# Mutational analysis of a minibinder designed against VorD

The target was ketoisovalerate oxidoreductase subunit VorD from Euryarchaeota.

Target sequence: MMEIEKDMDVEGSHIRCRQRTKESEKVLDYDYKRCKGCTICVAICPEKALSEGPLQEIAKGLDAPPVLIDLDACAFCGMCVNFCPMRAFKMTIEEKADETTEPDKASDGNGTEGKDKVAERDETALGIDRAKAEAAET

Starting binder sequence: SPLDAVKAQVDNVKSPKTKEIGQKAYDKFKDIVENQGSSIFPPDENEDVAKILIDGIAKFDEEDLRN

Computed backbone of the complex, before any changes:
Amino acid sequence: MMEIEKDMDVEGSHIRCRQRTKESEKVLDYDYKRCKGCTICVAICPEKALSEGPLQEIAKGLDAPPVLIDLDACAFCGMCVNFCPMRAFKMTIEEKADETTEPDKASDGNGTEGKDKVAERDETALGIDRAKAEAAET
Amino acid sequence: SPLDAVKAQVDNVKSPKTKEIGQKAYDKFKDIVENQGSSIFPPDENEDVAKILIDGIAKFDEEDLRN
Repeated sequence: MMEIEKDMDVEGSHIRCRQRTKESEKVLDYDYKRCKGCTICVAICPEKALSEGPLQEIAKGLDAPPVLIDLDACAFCGMCVNFCPMRAFKMTIEEKADETTEPDKASDGNGTEGKDKVAERDETALGIDRAKAEAAET
Repeated sequence: SPLDAVKAQVDNVKSPKTKEIGQKAYDKFKDIVENQGSSIFPPDENEDVAKILIDGIAKFDEEDLRN
């Protein structure tokens, strides 16, 4: 059984897609007010999770996203982030979301994991998204 | 030119998967520049757009090669 949870919410012009696994939590934030509808991201998405919205109606003033996201198809690979000339997509990655809350303290063999994860927690706590394009964990 | 720069980057891609994706990005950018003009990107922004595409192609070529 896969341990992948996905959800999506909308706040204003921000469409936020979330994927949670045991290893990480990834958030893809699409701010469609920045999007000009070039559809480069649609063309390059390897999972074909992106499609064209109602582009003609948007050009006439409809307040709607020019790009539609299929949450189930999306692999959270980050290509749309790096290929968007308007920077309408952003992605953050948080490792070890909150699985350490209960019995997870036993999941790491205690003190050893703490050393390896301290620097990453500091990045998350500071909100620094240096790793936004590092979704592939290079 | 901005288009030529993106094409050159695609030609340098080593990963077949990333080369295909880069080609799709180039084809779409070319269509915008040649057929849609300033309706999407002002012509004076095409250089900046090209840089974004080049960086994205290079990044994912590096990531694919670790496979």

All structures and changes in binding described here were computed, not measured.

## Variant 1

The binder received threonine in place of Phe41, tyrosine in place of Leu53 and methionine in place of Lys59. Loop residue Phe41 had covered target Cys38, Pro85 and Met86; on helix 3, Leu53 had met target Ile40 and Phe83, and Lys59 had grazed Asn82.

The variant scored far below the starting design. It could not be placed reliably on the target, leaving no contacts to explain the result.

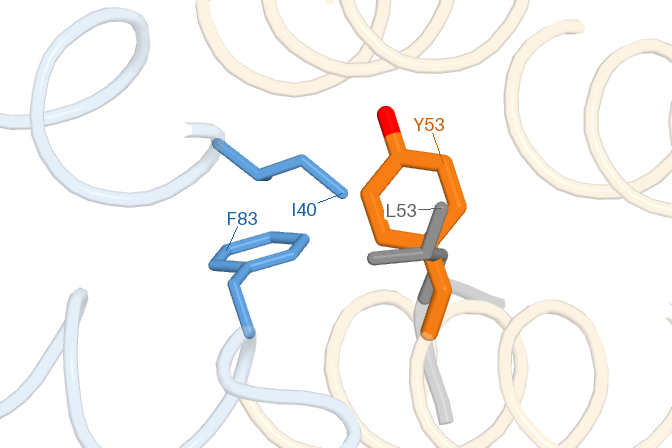
Tyrosine in place of Leu53 near target Ile40 and Phe83, with the old side chain gray, the new one orange and target residues blue. The close-ups each come from a single predicted structure, whose polar contacts are dashed; a bond that most other predictions lack is treated as absent in the text.

## Variant 2

The mutations were glutamate in place of Lys24, proline in place of Glu45 and glutamate in place of Arg66. Only Lys24, on helix 2, had a steady partner, target Ala43.

Together they were predicted to impair binding. Glu24 only brushed target Ala43 and Ile44, and binder Phe41 exchanged target Pro85 for Lys36. Looser packing or the added negative charge may have contributed.

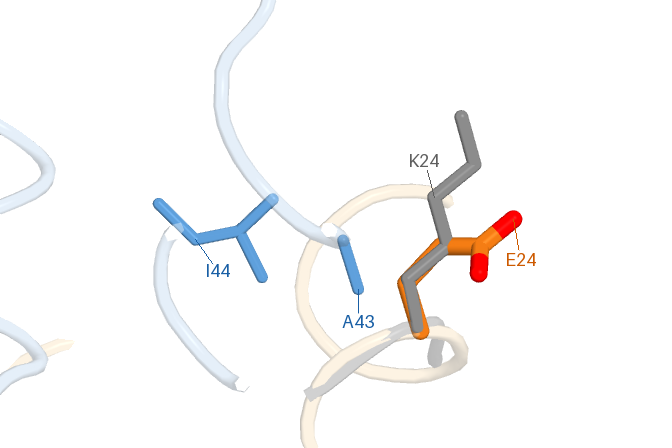
Glutamate in place of Lys24, with target Ala43 and Ile44.

## Variant 3

This variant carried leucine in place of Ile32, tyrosine in place of Leu53 and asparagine in place of the noncontacting Arg66. Ile32, on helix 2, had rested against target Cys38 and Ile40, and Leu53 against target Ile40 and Phe83.

It ranked far lower, with no dependable bound arrangement. Tyr53 was shared with variant 1, suggesting that its bulk and hydroxyl suited this hydrophobic site poorly, although it was never tested alone.

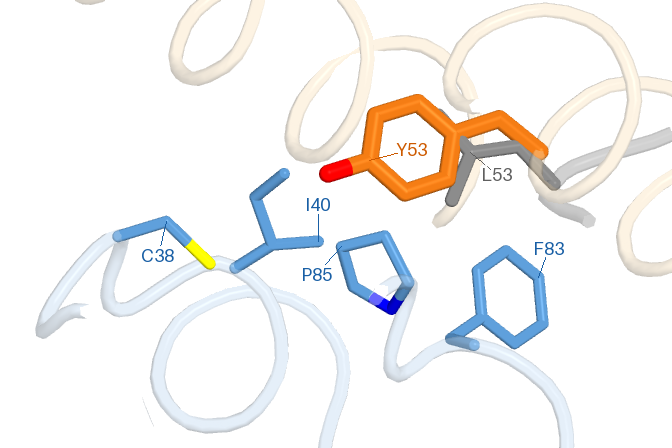
Tyrosine in place of Leu53, with target Cys38, Ile40, Phe83 and Pro85.

## Variant 4

Helix 3 received arginine in place of both Val49 and Ile52. Both original residues had touched target Pro85, and Ile52 also target Phe83.

The calculation strongly disfavored the pair and gave no reliable complex. Two long, charged side chains were probably hard to accommodate against this nonpolar surface.

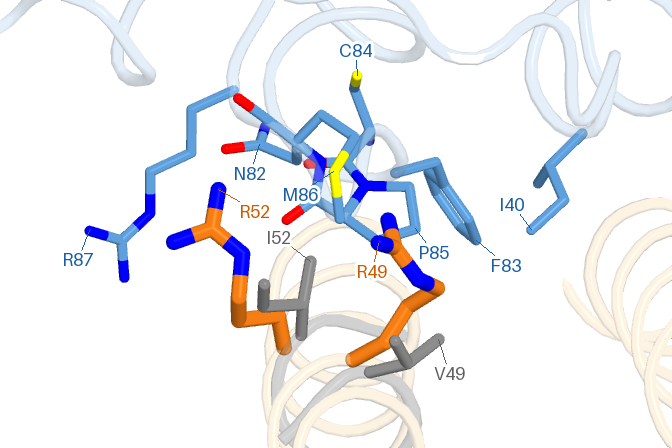
Arginine in place of Val49 and Ile52, superposed on the earlier pose near target Phe83 and Pro85.

## Variant 5

Tyrosine in place of Phe41 accompanied asparagine in place of Phe60 and phenylalanine in place of the noncontacting Arg66. Phe41 had contacted target Cys38, Pro85 and Met86, and Phe60, on helix 3, target Met79, Asn82 and Phe83.

Predicted binding was essentially unchanged, and the starting design was retained. Tyr41 kept the ring's partners and added target Lys36, whereas Asn60 kept only target Met79. Binder Ile21 reached target Phe83, perhaps helping to offset that loss.

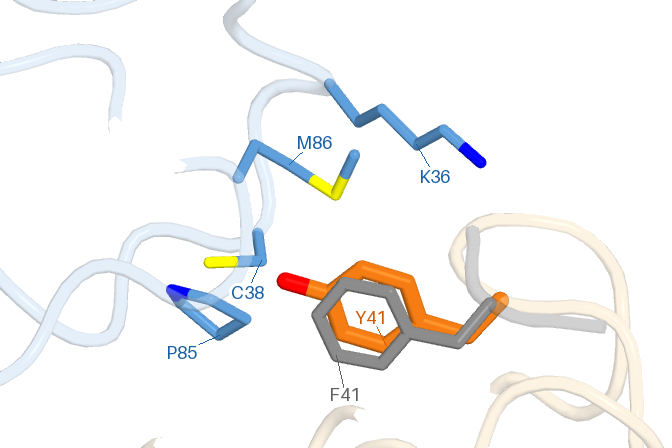
Tyrosine in place of Phe41, with target Lys36, Cys38, Pro85 and Met86.

## Variant 6

The binder took tryptophan in place of Ile32, which had touched target Cys38 and Ile40, and valine in place of Lys59, which had grazed target Asn82.

By the model, it was less likely to bind. Trp32 retained only target Cys38, Val59 had no steady partner, and binder Phe41 lost target Pro85. The large indole may have disturbed packing, outweighing a new salt bridge from binder Lys28 to target Glu52.

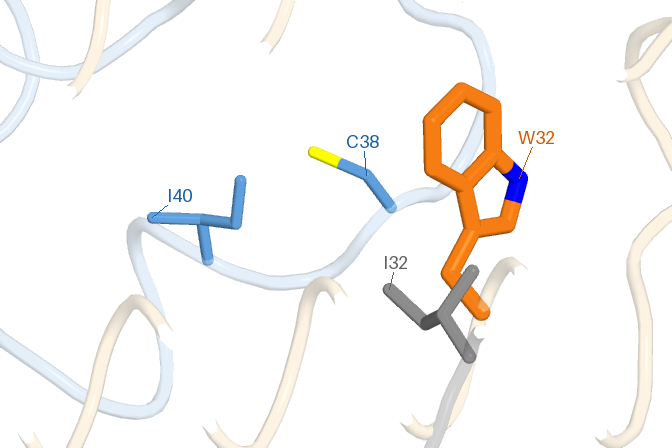
Tryptophan in place of Ile32, with target Cys38 and Ile40.

## Variant 7

Phenylalanine in place of Ile21 was combined with serine in place of Val49 and threonine in place of Ile52. Ile21, on helix 2, had met target Ile44 and Met79; the other two had shared target Pro85, with Ile52 also reaching target Phe83.

The combination scored below the starting design. Phe21 traded target Met79 for Pro46, while Ser49 and Thr52 touched only target Pro85. Reduced hydrophobic coverage was a plausible cause.

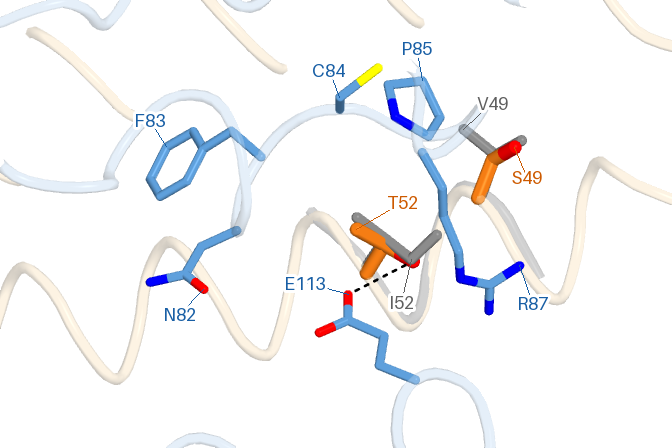
Serine in place of Val49 and threonine in place of Ile52 near target Phe83 and Pro85, with the old binder superposed.

## Variant 8

The mutations were histidine in place of Lys24, a neighbor of target Ala43, and methionine in place of Leu53, a neighbor of target Ile40 and Phe83.

The variant ranked about level with the starting design and was not kept. His24 added a hydrogen bond to the backbone of target Ala43. Met53 preserved leucine's contacts, as might be expected of a flexible, nonpolar side chain of similar size.

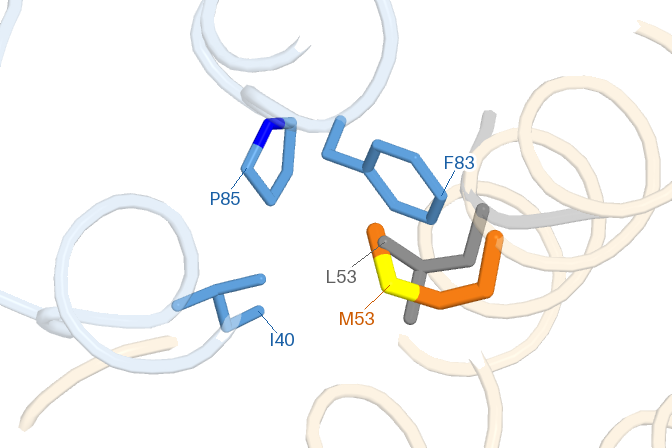
Methionine in place of Leu53, with target Ile40, Phe83 and Pro85.

## Variant 9

Arginine in place of Lys28 was paired with valine in place of Ile52. Lys28, on helix 2, had hydrogen-bonded to target Thr39 and lain against target Ile40; Ile52 had covered target Phe83 and Pro85.

The pair was predicted to improve binding and was carried forward. Arg28 kept the bond to target Thr39 and added one to the backbone of target Cys38, while Val52 retained both partners. The guanidinium group, which can donate several hydrogen bonds, probably helped, although neither mutation was isolated.

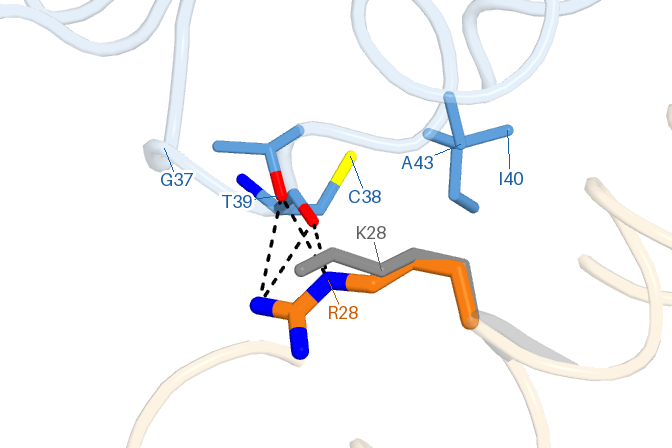
Arginine in place of Lys28 near target Cys38, Thr39 and Ile40, with the old binder superposed.

## Variant 10

This variant had leucine in place of Arg28 and glutamate in place of both Ile32 and Lys59. Arg28 had hydrogen-bonded to target Cys38 and Thr39, Ile32 had touched target Cys38 and Ile40, and Lys59 target Asn82.

It scored far below the best design so far. Leu28 could not form those bonds, neither glutamate held a contact, and binder Phe60 lost target Asn82 and Phe83. Polar anchoring and nonpolar packing appeared to suffer together.

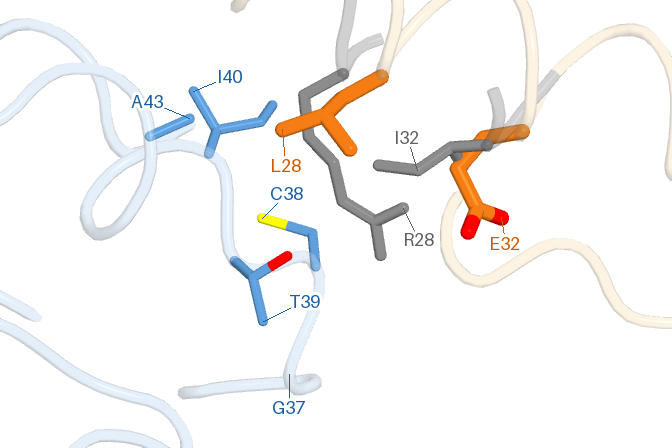
Leucine in place of Arg28 and glutamate in place of Ile32, with target Cys38, Thr39 and Ile40.

## Variant 11

Tryptophan in place of Ile21 came with valine in place of the noncontacting Asp48 and threonine in place of Lys59. Ile21 had sat among target Ile44, Met79 and Phe83, and Lys59 beside target Asn82.

The calculation strongly disfavored these mutations. Trp21 kept target Met79 and gained Pro46 but lost Ile44 and Phe83; Thr59 made no lasting contact. As in variant 7, a ring at position 21 seemed too bulky for the space isoleucine had filled.

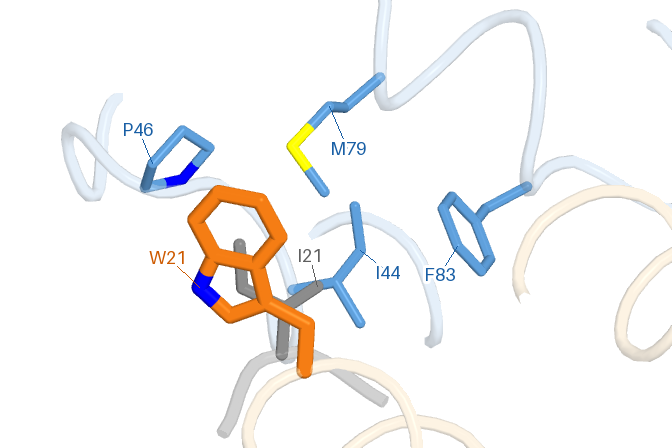
Tryptophan in place of Ile21, with target Ile44, Pro46, Met79 and Phe83.

## Variant 12

The binder received valine in place of Ile32, which had contacted target Cys38 and Ile40, and alanine in place of Val52, which had contacted target Phe83 and Pro85.

The model rated it far less likely to bind. Val32 merely skimmed target Cys38, Ala52 kept only target Pro85, and binder Lys24 and Phe60 also lost contacts. The shorter side chains probably left the interface underpacked.

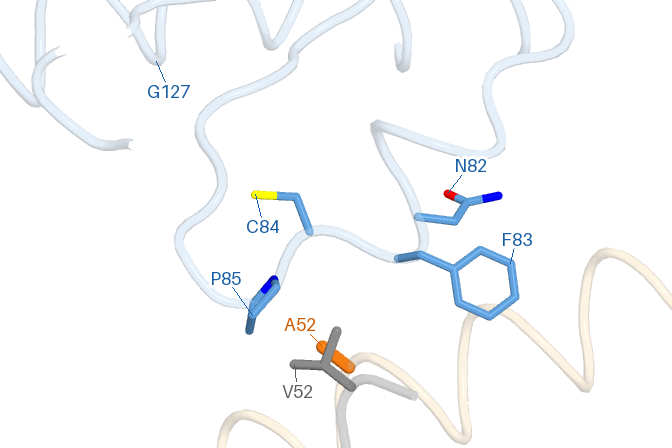
Alanine in place of Val52, with target Phe83 and Pro85.

## Variant 13

Alanine in place of Phe41 was tested with tyrosine in place of Val49. Both original residues had touched target Pro85, and Phe41 also target Cys38 and Met86.

The variant ranked lower. The binder shifted, with Ala41 forming a backbone-to-backbone hydrogen bond to target Lys36 and Tyr49 covering target Cys38 and Pro85. The new ring may have only partly replaced the missing one.

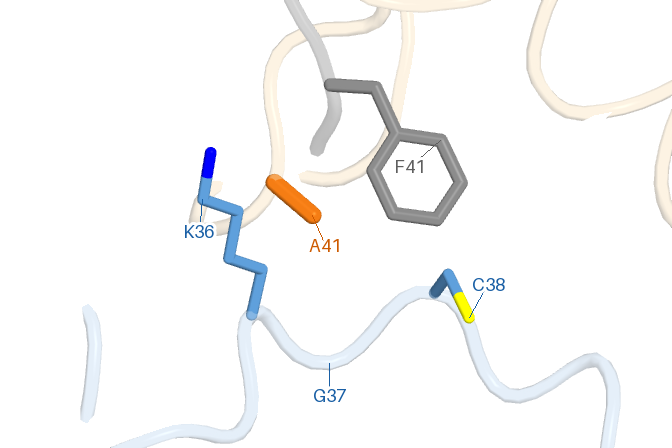
Alanine in place of Phe41 near target Lys36, Gly37 and Cys38, with the old binder superposed.

## Variant 14

Helix 3 received threonine in place of Val52 and alanine in place of Gly56. Val52 had rested on target Phe83 and Pro85, while Gly56 had lightly touched target Asn82 and Phe83.

The variant scored far above the best design so far and replaced it. Thr52, shaped much like valine, kept the same partners, and Ala56 now sat against target Asn82 and Phe83. The added methyl group plausibly filled a gap and stabilized the helix, although its effect was not separated from that of threonine.

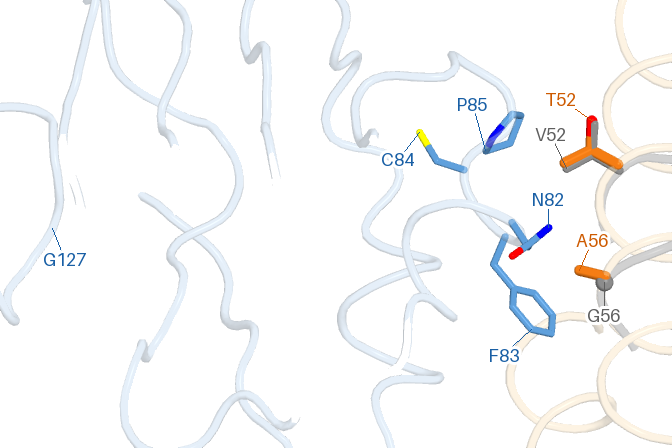
Threonine in place of Val52 and alanine in place of Gly56, with target Asn82, Phe83 and Pro85.

## Variant 15

The mutations were isoleucine in place of Ala56 and leucine in place of Ile57. Both helix 3 positions had contacted target Phe83, and Ala56 also target Asn82.

They were predicted to impair binding greatly. These contacts persisted, but the binder moved, and its loop lost contacts with target Cys38 and Pro85. Isoleucine may have overfilled the space at position 56.

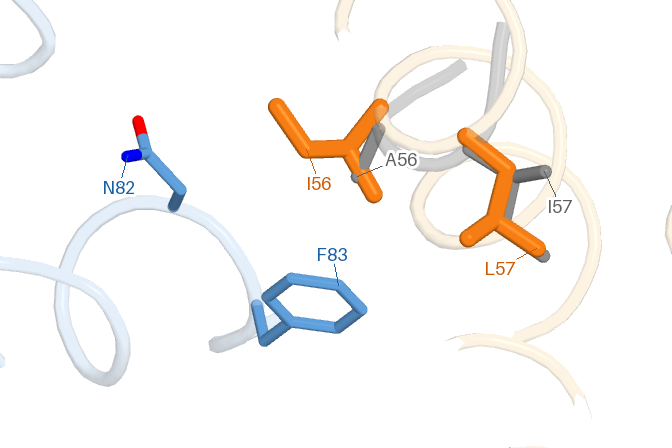
Isoleucine in place of Ala56 and leucine in place of Ile57 near target Asn82 and Phe83, with the old binder superposed.

## Variant 16

This variant combined arginine in place of Lys17 on helix 2, serine in place of Pro42 in the loop and isoleucine in place of Leu53. Only Leu53 had a steady partner, target Ile40.

The calculation favored it, and all three mutations were kept. Arg17 grazed target Met79, Ser42 made no steady contact, and Ile53 only brushed target Ile40 and Phe83. These contacts did not explain the gain.

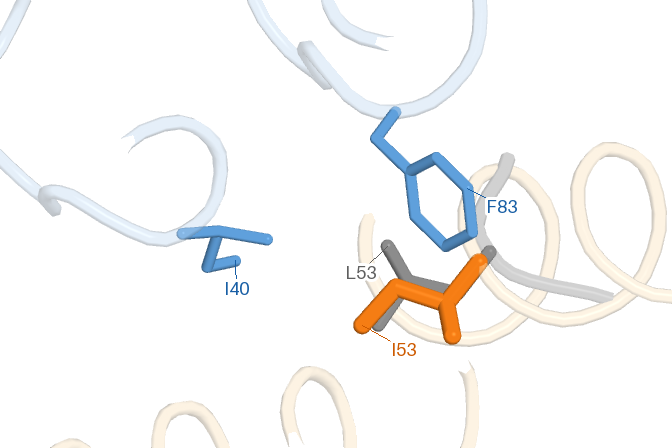
Isoleucine in place of Leu53, with target Ile40 and Phe83.

## Variant 17

Lysine in place of Phe41 accompanied alanine in place of Lys59. Phe41 had spanned target Lys36, Cys38, Pro85 and Met86, and Lys59 had met target Asn82.

The variant ranked far lower. Lys41 held no contact, Ala59 made only marginal ones, and binder Glu45 lost a salt bridge to target Lys36. Removing the ring and placing a positive charge near that lysine probably both contributed.

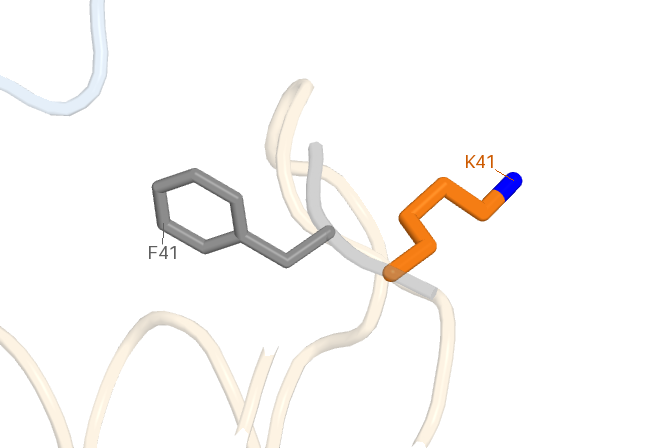
Lysine in place of Phe41, with the old binder superposed and no target residue within drawing range.

## Variant 18

The binder took leucine in place of Arg28 and aspartate in place of Ala56. Arg28 had hydrogen-bonded to target Cys38 and Thr39, and Ala56 had adjoined target Asn82 and Phe83.

By the model, binding became far less likely. Leu28 touched target Thr39 and Ile40 without hydrogen bonding. Asp56 kept alanine's partners, but binder Ala25 and Thr52 lost target Phe83. A carboxylate beside that ring may have compounded the loss of the bonds.

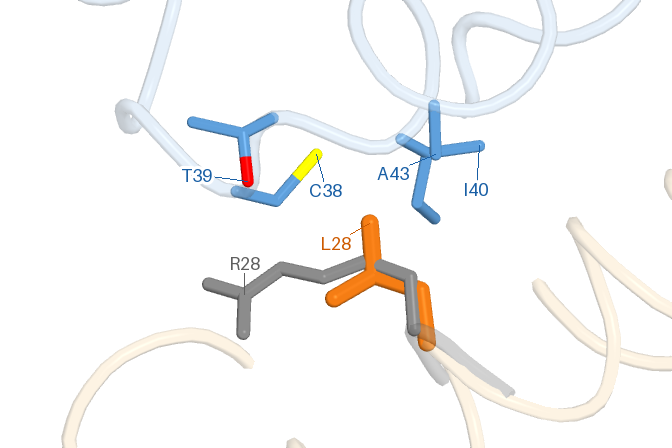
Leucine in place of Arg28, with target Cys38, Thr39, Ile40 and Ala43.

## Variant 19

Glutamine in place of Arg28 was combined with valine in place of Ile32 and phenylalanine in place of Ile53. Arg28 had hydrogen-bonded to target Cys38 and Thr39, Ile32 had covered target Cys38 and Ile40, and Ile53 had grazed target Ile40 and Phe83.

The combination scored below the best design so far. Gln28 reproduced arginine's contacts and Phe53 engaged both its neighbors, but Val32 lost target Ile40 and scarcely reached Cys38. As in variant 12, shortening position 32 was a likely contributor.

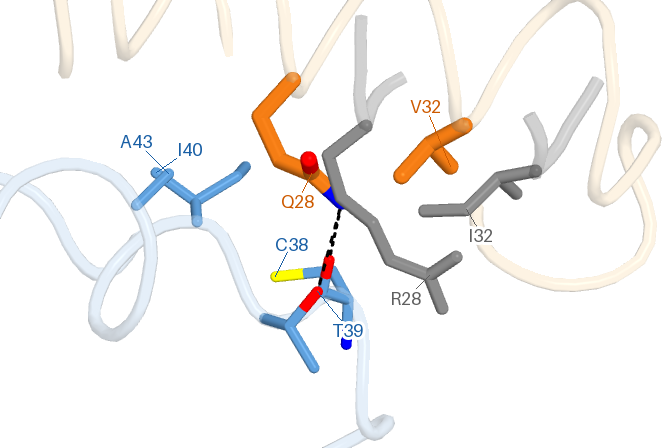
Glutamine in place of Arg28 and valine in place of Ile32, with target Cys38, Thr39, Ile40 and Ala43.

## Final design and predicted preferences

Variant 16 was the best overall and ranked far higher than the starting design, with a confidently predicted interface. Its accumulated mutations were Arg17, Arg28, Ser42, Thr52, Ile53 and Ala56.

Final binder sequence: SPLDAVKAQVDNVKSPRTKEIGQKAYDRFKDIVENQGSSIFSPDENEDVAKTIIDAIAKFDEEDLRN

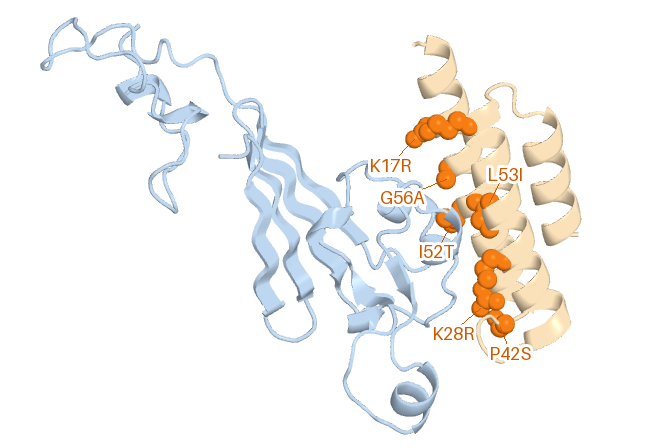
The final complex, with the target pale blue, the binder pale orange and side chains differing from the start as orange spheres.

The predictions favored closely fitted, mostly nonpolar coverage of target Cys38, Ile40, Met79, Phe83 and Pro85. On the binder, this meant isoleucine at positions 21 and 32, an aromatic ring at 41, valine at 49, valine or threonine at 52, a medium-sized nonpolar residue at 53 and alanine at 56. Arginine at 28 supplied hydrogen bonds to target Thr39 and the Cys38 backbone. Binder Phe60 made broad contact but was replaceable in one combination.

The calculations disfavored variants with charges at binder positions 32, 41, 49, 52 or 56, aromatic rings at 21, 32 or 53, valine at 32, isoleucine at 56 or leucine at 28. Because every variant combined mutations, these preferences remained inferences about the individual positions.